# Fitting an antibody to a sulfur carrier protein

The surface this antibody covered was a patch of strands and loops, with hydrophobic side chains beside charged ones, on the molybdopterin synthase sulfur carrier subunit from Bacillales.

Target sequence: MISILFFAQLQESMGQAQMEVPLAGKTVAEVKAWLEKEYPLLSLGQVMTAVNEEFARDQTIVNEGDQVAFIPPISGG

Starting antibody Fv: VH: QVQLVQSGAEVKKPGASVKVSCKASGYTGHFSTVHWVRQAPGQGLEWMGRIFIVMGTAKYAPRLQDRVTMTRDTSTSTVYMELSSLRSEDTAVYYCARFFYDEDTEILVWGQGTTVTVSS VL: DVVMTQSPLSLPVTLGQPASISCKSSQSLVDSDGDNSLNWFQQRPGQSPRRLIYKASNRDSGVPDRFSGSGSGTDFTLKISRVEAEDVGVYYCMQDLKGRITFGQGTRLEIK

A model of the two together, with the target as the first chain:
């Protein structure tokens, strides 16, 4: 199980700030793809990702108990 | 340009506390990490800890964790480092260093430093 | 904690000649992505530190190409191909594996 955190407009789109999903062992890219399939209006192509409060790339593997935050990009950038 | 401006120099007595501020100008986002690093006169760099801005959560160097607190105010783009129970060996220049993420690029900016002098 | 050991601690160099600084860590700095969590910083007299190299070998923005980093695991090297007068200062290696930072002792570079 991993914990997913949504911020700003992502939180609004999901109607919740957090969810638990059974995606330990997957890459960040695979987590994004799973979420976009389960929630078709969610777009995660331009978000910044943090795993346990550290910047993470799409190839980063998430482990059991990890906290994965999706953060919309900085405005103006 | 993003700039970090720190609060001014402080002179403190042993046992007091100091709170140093670090304000980002030209930045409006929430995704960044701020580190605090200090340097005693004639010495090297010592990491004190960092704060993850989005969540306001901090991680501290073990040697300092019982005396240091890092907080942020997202409305003013300002981070604070407070060091309590000051000792003469806490005399140092205190730097904030802030990571920004622009597309896949990690950008690191340093504040100008804040001199804290602890004298009895 | 990860201990970072630099050598030499004092490095006098003739202007225009190469310089080399070694950094050794007490444990491997390879992260889960296969990257080395090793950085090099320059601190000129009276100034804040400046990052030169990240992930062992990548130059930061605006850093001249005479600076290069190499190494992996526990052994790392910063090289300056031709030292210029503006390169005077103290150089630090730094590890940031797992979000905890430690610095090397610093290497003071001087023009002799």
């Amino acid at each position: 199980m991993i914990s997913i955190l949504f911020f700003a407009q992502l939180q609004e789109s999901m109607g919740q700030a957090q969810m638990e999903v059974p995606l330990a062992g997957k890459t960040v890219a695979e987590v994004k793809a799973w979420l976009e399939k389960e929630y078709p209006l969610l777009s995660l192509g331009q978000v910044m990702t943090a795993v346990n409060e550290e910047f993470a790339r799409d190839q980063t593997i998430v482990n059991e108990g990890d906290q994965v935050a999706f953060i919309p990009p900085i405005s103006g950038g | 340009q993003v700039q970090l401006v720190q609060s001014g120099a402080e002179v403190k007595k042993p046992g007091a506390s100091v709170k140093v501020s670090c304000k980002a100008s030209g930045y409006t986002g929430h995704f960044s990490t701020v580190h605090w690093v200090r340097q005693a006169p004639g010495q090297g760099l010592e990491w004190m800890g960092r704060i993850f801005i989005v969540m306001g959560t901090a991680k501290y160097a073990p040697r300092l964790q019982d005396r240091v607190t890092m907080t942020r105010d997202t409305s003013t783009s300002t981070v604070y480092m407070e060091l309590s129970s000051l000792r003469s060996e806490d005399t140092a220049v205190y730097y904030c260093a802030r990571f920004f993420y622009d597309e896949d690029t990690e950008i690191l900016v340093w504040g100008q430093g804040t001199t804290v002098t602890v004298s009895s | 904690d990860v201990v970072m050991t630099q050598s030499p601690l004092s490095l006098p160099v003739t202007l225009g000649q190469p310089a080399s600084i070694s950094c050794k860590s007490s444990q491997s700095l390879v992260d889960s992505d296969g990257d080395n969590s090793l950085n090099w910083f320059q601190q000129r007299p009276g100034q804040s530190p400046r990052r030169l190299i990240y992930k062992a070998s990548n130059r930061d923005s605006g850093v001249p190409d005479r600076f290069s980093g190499s190494g992996s695991g526990t052994d790392f090297t910063l090289k300056i191909s031709r030292v210029e007068a503006e390169d005077v200062g103290v150089y630090y290696c730094m590890q940031d594996l797992k979000g905890r930072i430690t610095f090397g002792q610093g290497t003071r570079l001087e023009i002799k």

All structures and binding outcomes here came from computation, not experiment. Numbering runs sequentially along each chain rather than following an antibody scheme. Each mutant was made from the best design so far, called the parent.

## The hydrophobic patch and its acidic neighbor

Heavy-chain p.Phe31Ile and p.Ile107Thr, with light-chain p.Val30Leu, had a neutral predicted effect and were not kept. Isoleucine lost phenylalanine's packing against target Met48, Phe55 and Ile71, while the other sites stayed out of steady contact. New hydrogen bonds from heavy-chain Gly29 and His30 may have compensated.

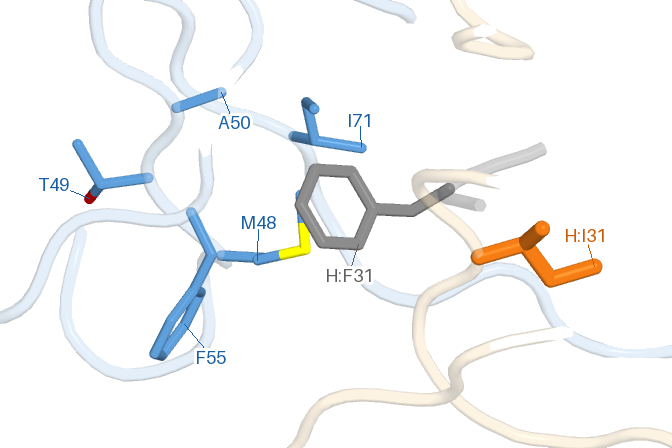
Heavy-chain p.Phe31Ile near target Met48, Phe55 and Ile71, with the old side chain gray, the new orange and target residues blue. Throughout, dashed lines are the polar contacts of just the one model drawn; the text follows the consensus of the predictions, so the two can differ.

Heavy-chain p.Phe31Tyr, p.Thr57Arg and p.Tyr101Phe left predicted binding about level, so the parent stayed. Tyr31 added hydrogen bonds to the target backbone and Arg57 turned a hydrogen bond with target Glu53 into a salt bridge, but Phe101 lost target Met48.

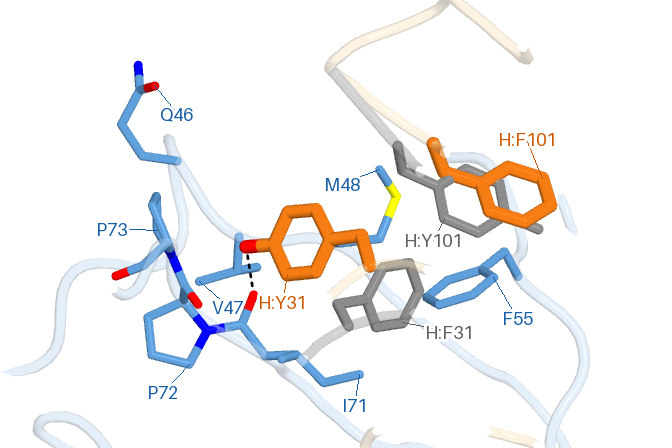
Heavy-chain p.Phe31Tyr and p.Tyr101Phe near target Met48, Phe55, Ile71 and Pro72.

Heavy-chain p.Met55Trp and p.Tyr101Leu plus light-chain p.Asp33Gln made a far poorer predicted binder. All replaced interface residues, including the methionine against target Leu5, Glu53 and Gln67. No reliable complex emerged to show which loss mattered.

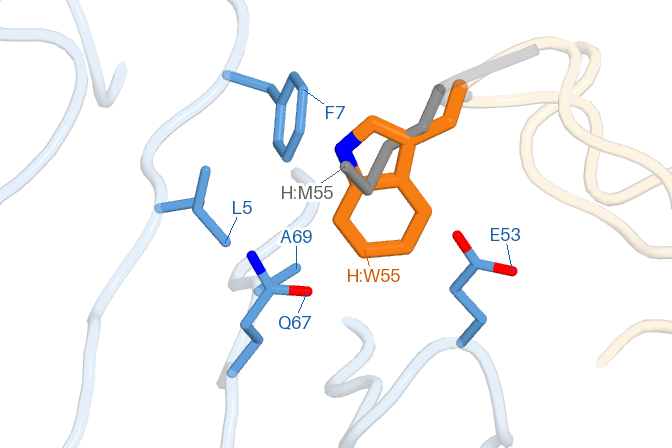
Heavy-chain p.Met55Trp near target Leu5, Glu53 and Gln67.

For heavy-chain p.Tyr27Leu, p.Phe52His and p.Val54Phe, the predicted effect was strongly negative. Phe52 had rested on target Ala50 and Glu53, and Val54 on target Phe7 and Ile71. A ring replacing valine may have crowded that spot, though the antibody could not be placed confidently.

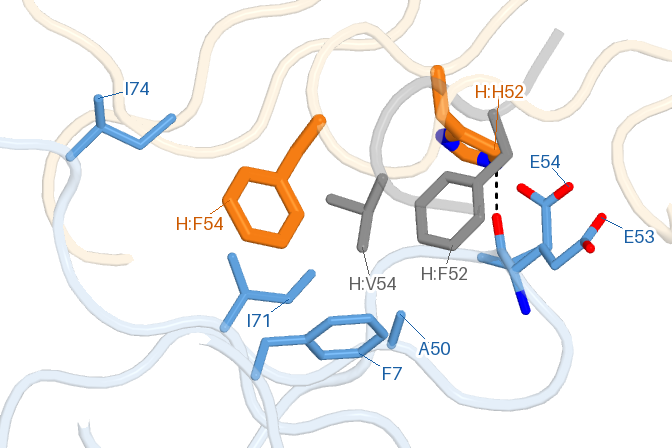
Heavy-chain p.Val54Phe and p.Phe52His near target Phe7, Ala50, Glu53 and Ile71.

Heavy-chain p.Val54Pro and p.Met55Lys gave a far better predicted binder, which became the parent. Proline kept valine's contacts. Lysine lay against target Phe7 and formed a salt bridge with Glu53, plausibly suiting this boundary with its hydrocarbon stem and charged tip. Heavy-chain Gly29 and His30 also gained contacts, and neither mutation was tested alone.

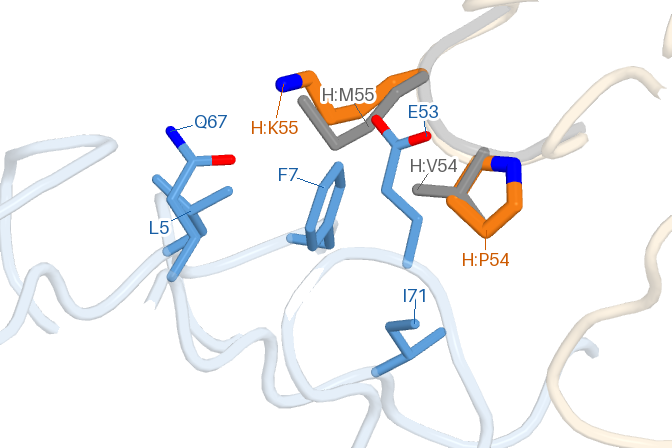
Heavy-chain p.Met55Lys and p.Val54Pro near target Phe7, Glu53 and Ile71.

## The target's Arg57 loop and proline pair

The predicted effect of heavy-chain p.Asp102Glu with light-chain p.Asp33Asn was negligible, and neither was kept. Heavy-chain position 102 had no steady contact either way. Uncharged Asn33 gave up aspartate's salt bridge to target Arg57 and hydrogen bond to Thr60, suggesting both were dispensable.

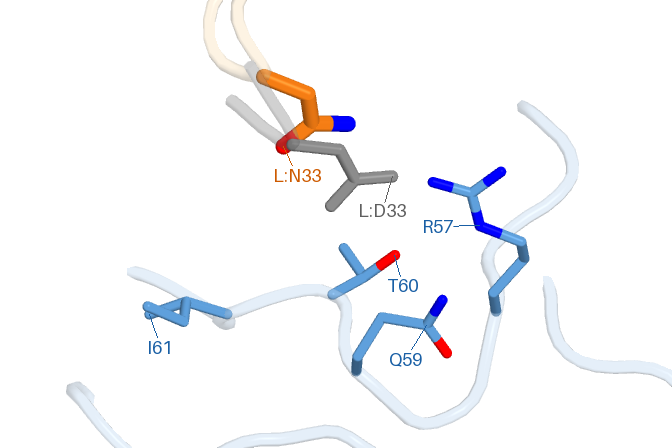
Light-chain p.Asp33Asn near target Arg57 and Thr60.

Heavy-chain p.His30Pro with light-chain p.Ser32Ile and p.Asp33Asn had a positive predicted effect, and all were carried forward. Proline lost histidine's hydrogen bond to the target Gln46 backbone but added packing on Ile71 alongside Met48, Pro72 and Pro73. Where serine had grazed target Thr60, the larger isoleucine packed against it and Val51. This time Asn33 hydrogen-bonded to target Thr60 and the backbone of Phe55 and Arg57, perhaps positioned by its new neighbor.

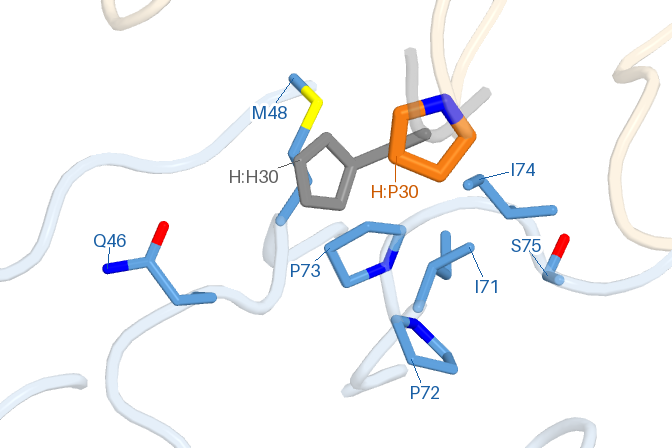
Heavy-chain p.His30Pro near target Met48, Ile71, Pro72 and Pro73.

## Across the target from Met48 to Thr60

With heavy-chain p.Arg50Asn and p.Phe52Tyr, the antibody was a much poorer predicted binder. The short, neutral asparagine lost arginine's salt bridge to target Glu53, and tyrosine traded target Ala50 for Ile71. Heavy-chain Lys59 picked up Glu53, apparently without making good the loss, while heavy-chain Phe31 left its hydrophobic patch.

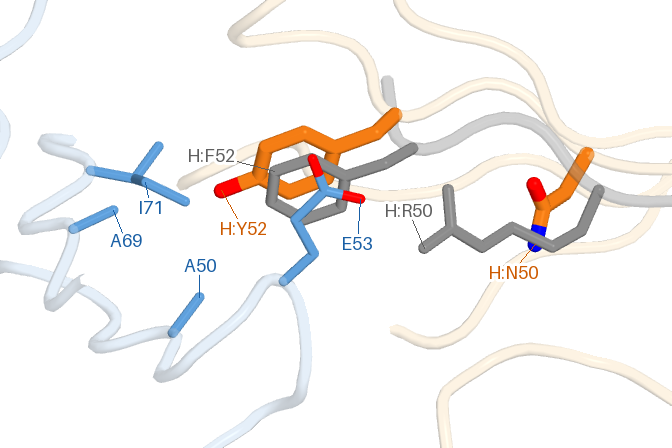
Heavy-chain p.Phe52Tyr and p.Arg50Asn near target Ala50, Glu53 and Ile71.

Light-chain p.Asn33Gln and p.Lys98Arg had a large negative predicted effect. Asparagine's hydrogen bonds vanished, Arg98 lost target Glu54, and the antibody shifted. Glutamine carries the same amide one carbon farther out, possibly too far to fit the target loop.

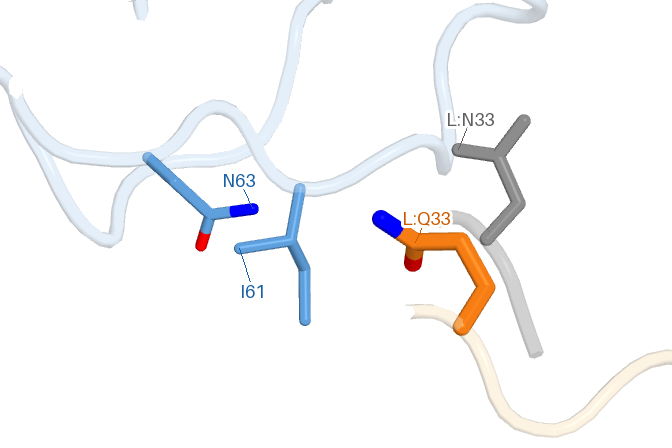
Light-chain p.Asn33Gln near target Ile61 and Asn63, with the parent laid onto the new pose.

Combining heavy-chain p.Phe31Ile and p.Thr57Arg with light-chain p.Asn33Asp produced a far poorer predicted binder. Arg57 paired with target Glu53, but the antibody moved, Ile31 slid to target Ile74, and light-chain Ile32 lost its packing. Asp33 kept only the hydrogen bond to target Thr60, perhaps because a carboxylate cannot donate to backbone carbonyls.

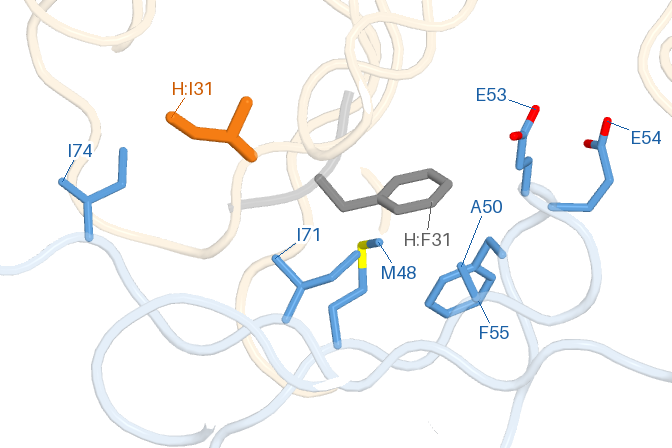
Heavy-chain p.Phe31Ile near target Met48, Phe55, Ile71 and Ile74.

The predicted effect of heavy-chain p.Val34Ile and p.Lys55Asp plus light-chain p.Ile32Lys was sharply negative. Val34 had made no steady contact, and the mutant's placement was uncertain. Aspartate may have repelled target Glu53, while lysine brought charge where isoleucine had covered target Val51.

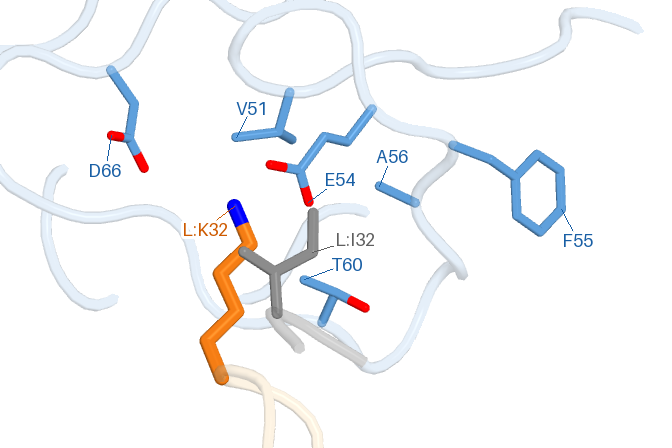
Light-chain p.Ile32Lys near target Val51 and Thr60, with the mutant laid onto the parent's pose.

Heavy-chain p.Pro30Asn, p.Phe52Arg and p.Glu103Arg yielded a much poorer predicted binder. Glu103 had only brushed the target, so swapping the two packing rings for polar side chains seemed the likelier cause, though there was no dependable structure to check.

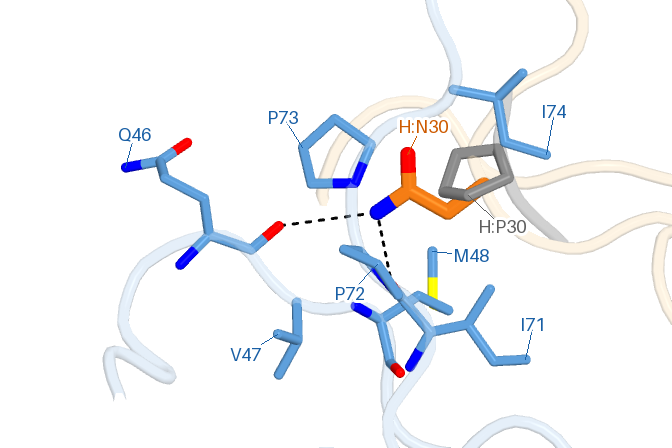
Heavy-chain p.Pro30Asn near target Met48, Ile71, Pro72 and Pro73.

## The first binding loop of each antibody chain

Heavy-chain p.Phe31Glu and p.Lys55Arg with light-chain p.Lys98Arg gave a comparable predicted binder, leaving the parent in place. Glu31 moved from the hydrophobic patch to target Ile74, and Arg98 only skimmed target Glu54. Arg55 kept target Phe7 but exchanged the Glu53 salt bridge for contacts with Leu5 and Gln67. New backbone hydrogen bonds from heavy-chain Thr28 and Gly29 to target Ile74 may have offset the losses.

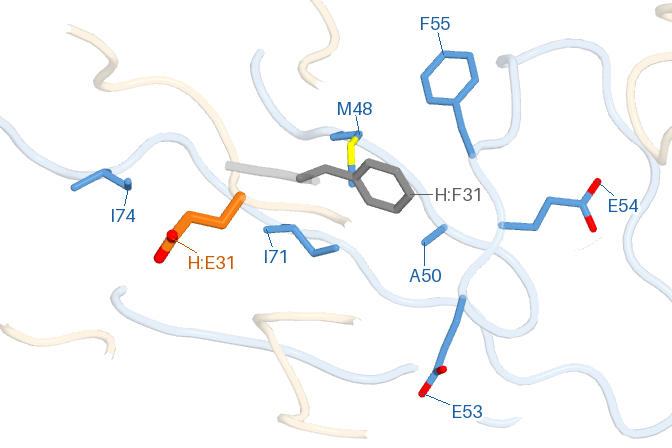
Heavy-chain p.Phe31Glu near target Met48, Phe55, Ile71 and Ile74.

Pairing heavy-chain p.Asp104Ser with light-chain p.Ile32Val had a negative predicted effect. Serine touched target Phe55 instead of Arg57, and the shorter valine lost target Val51 and Thr60. Light-chain Asn33 also lost hydrogen bonds to the target backbone, suggesting that isoleucine had helped seat it.

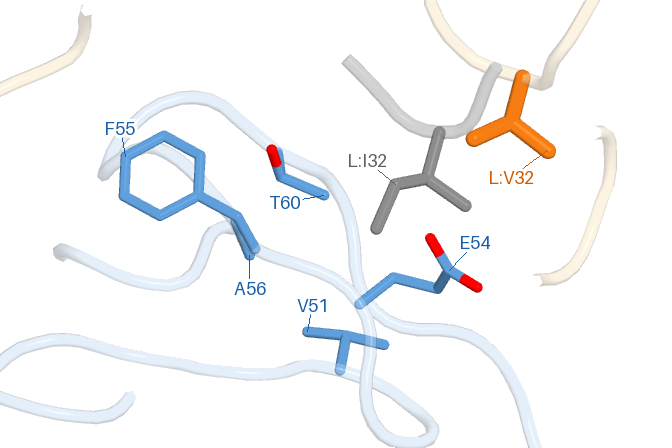
Light-chain p.Ile32Val near target Val51 and Thr60.

Heavy-chain p.Phe31Met and p.Tyr101His made little predicted difference and were set aside. Methionine moved to target Ile74, while histidine kept target Phe55 but lost Met48. The heavy-chain backbone again bonded to target Ile74, possibly compensating.

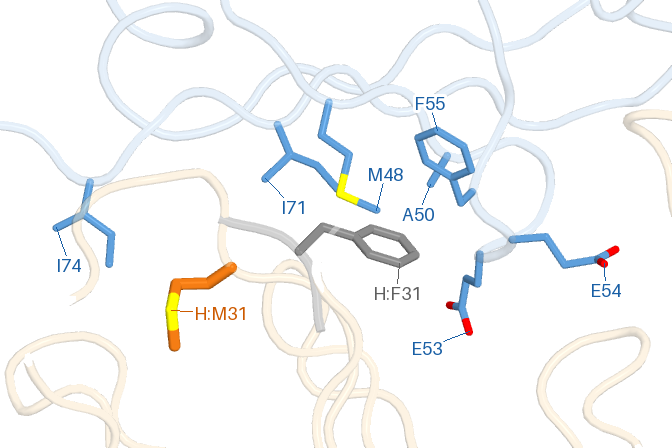
Heavy-chain p.Phe31Met near target Met48, Phe55, Ile71 and Ile74.

Heavy-chain p.Gly29Ser and p.Phe31Ile with light-chain p.Asp96Glu made a better predicted binder and the new parent. Serine reached target Met48, which glycine had not. Isoleucine stayed on target Met48, Ala50 and Ile71, trading Phe55 for Thr49, while Glu96 made no steady contact. Given isoleucine's earlier results, its fit probably depended on the surrounding residues.

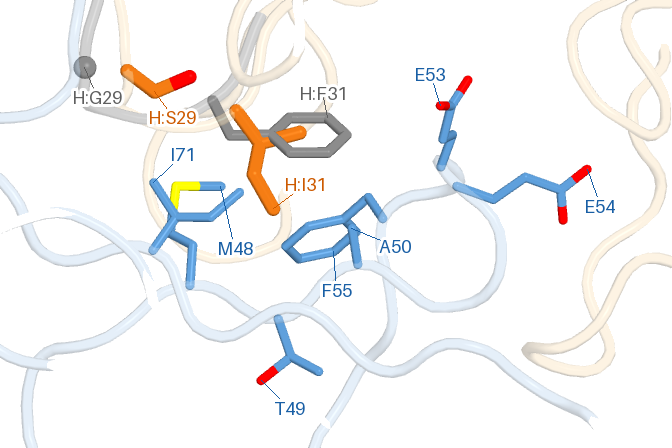
Heavy-chain p.Phe31Ile and p.Gly29Ser near target Met48, Thr49, Ala50 and Ile71.

For heavy-chain p.Pro54Ile with light-chain p.Asn33Ala and p.Gly99His, the predicted effect was strongly negative. Alanine removed the amide that had bonded to the target's Arg57 loop, and the other mutations added bulk near target Ile71 and Glu54. Without a trustworthy complex, the cause remained unresolved.

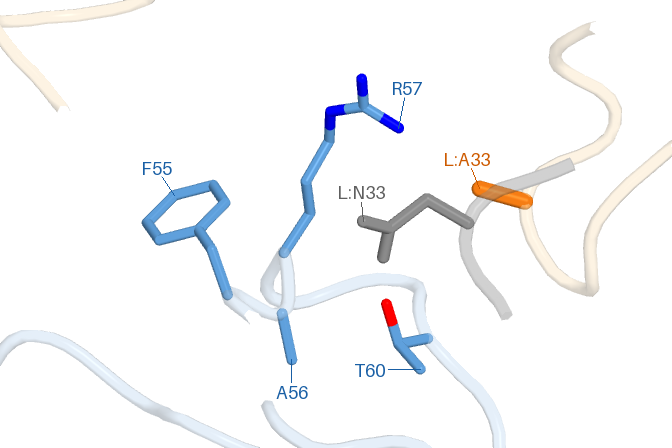
Light-chain p.Asn33Ala near target Phe55, Arg57 and Thr60.

## The whole interface

The best design, a far better predicted binder than the start, carried heavy-chain p.Gly29Ser, p.His30Pro, p.Phe31Ile, p.Val54Pro and p.Met55Lys, with light-chain p.Ser32Ile, p.Asp33Asn and p.Asp96Glu.

Final sequence: VH: QVQLVQSGAEVKKPGASVKVSCKASGYTSPISTVHWVRQAPGQGLEWMGRIFIPKGTAKYAPRLQDRVTMTRDTSTSTVYMELSSLRSEDTAVYYCARFFYDEDTEILVWGQGTTVTVSS VL: DVVMTQSPLSLPVTLGQPASISCKSSQSLVDINGDNSLNWFQQRPGQSPRRLIYKASNRDSGVPDRFSGSGSGTDFTLKISRVEAEDVGVYYCMQELKGRITFGQGTRLEIK

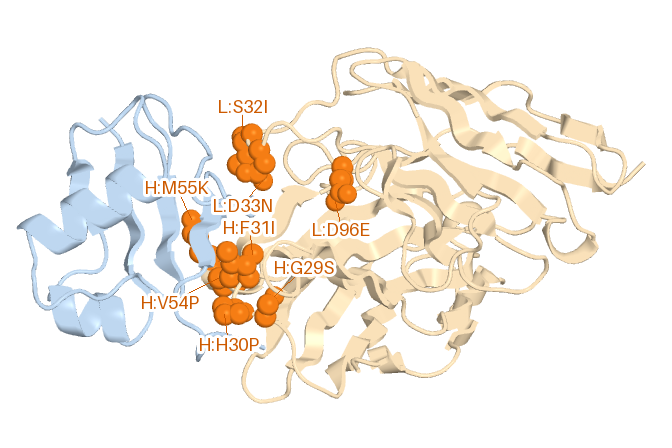
The final complex, with the target pale blue, the antibody pale orange and side chains that differ from the start as orange spheres.

Mutations always came in groups, so preferences at single positions are inferences. Over target Met48 and Ile71, the predictions favored compact packing from heavy-chain Ser29, Pro30, Ile31 and Pro54, although position 31 tolerated varied chemistry. Heavy-chain Tyr101 supplied a ring against target Phe55.

Around target Glu53, they favored heavy-chain Arg50, Phe52 and a long, positive side chain at 55 that also reached target Phe7. Along target Val51 to Thr60, they favored hydrophobic light-chain Ile32 beside the short amide of Asn33, with light-chain Asp35 pairing with target Arg57.

The predictions argued against replacing heavy-chain Arg50 or Phe52, enlarging heavy-chain position 54, or putting aspartate or tryptophan at heavy-chain 55. Once light-chain Ile32 and Asn33 were together, every mutant that altered either was a poorer predicted binder.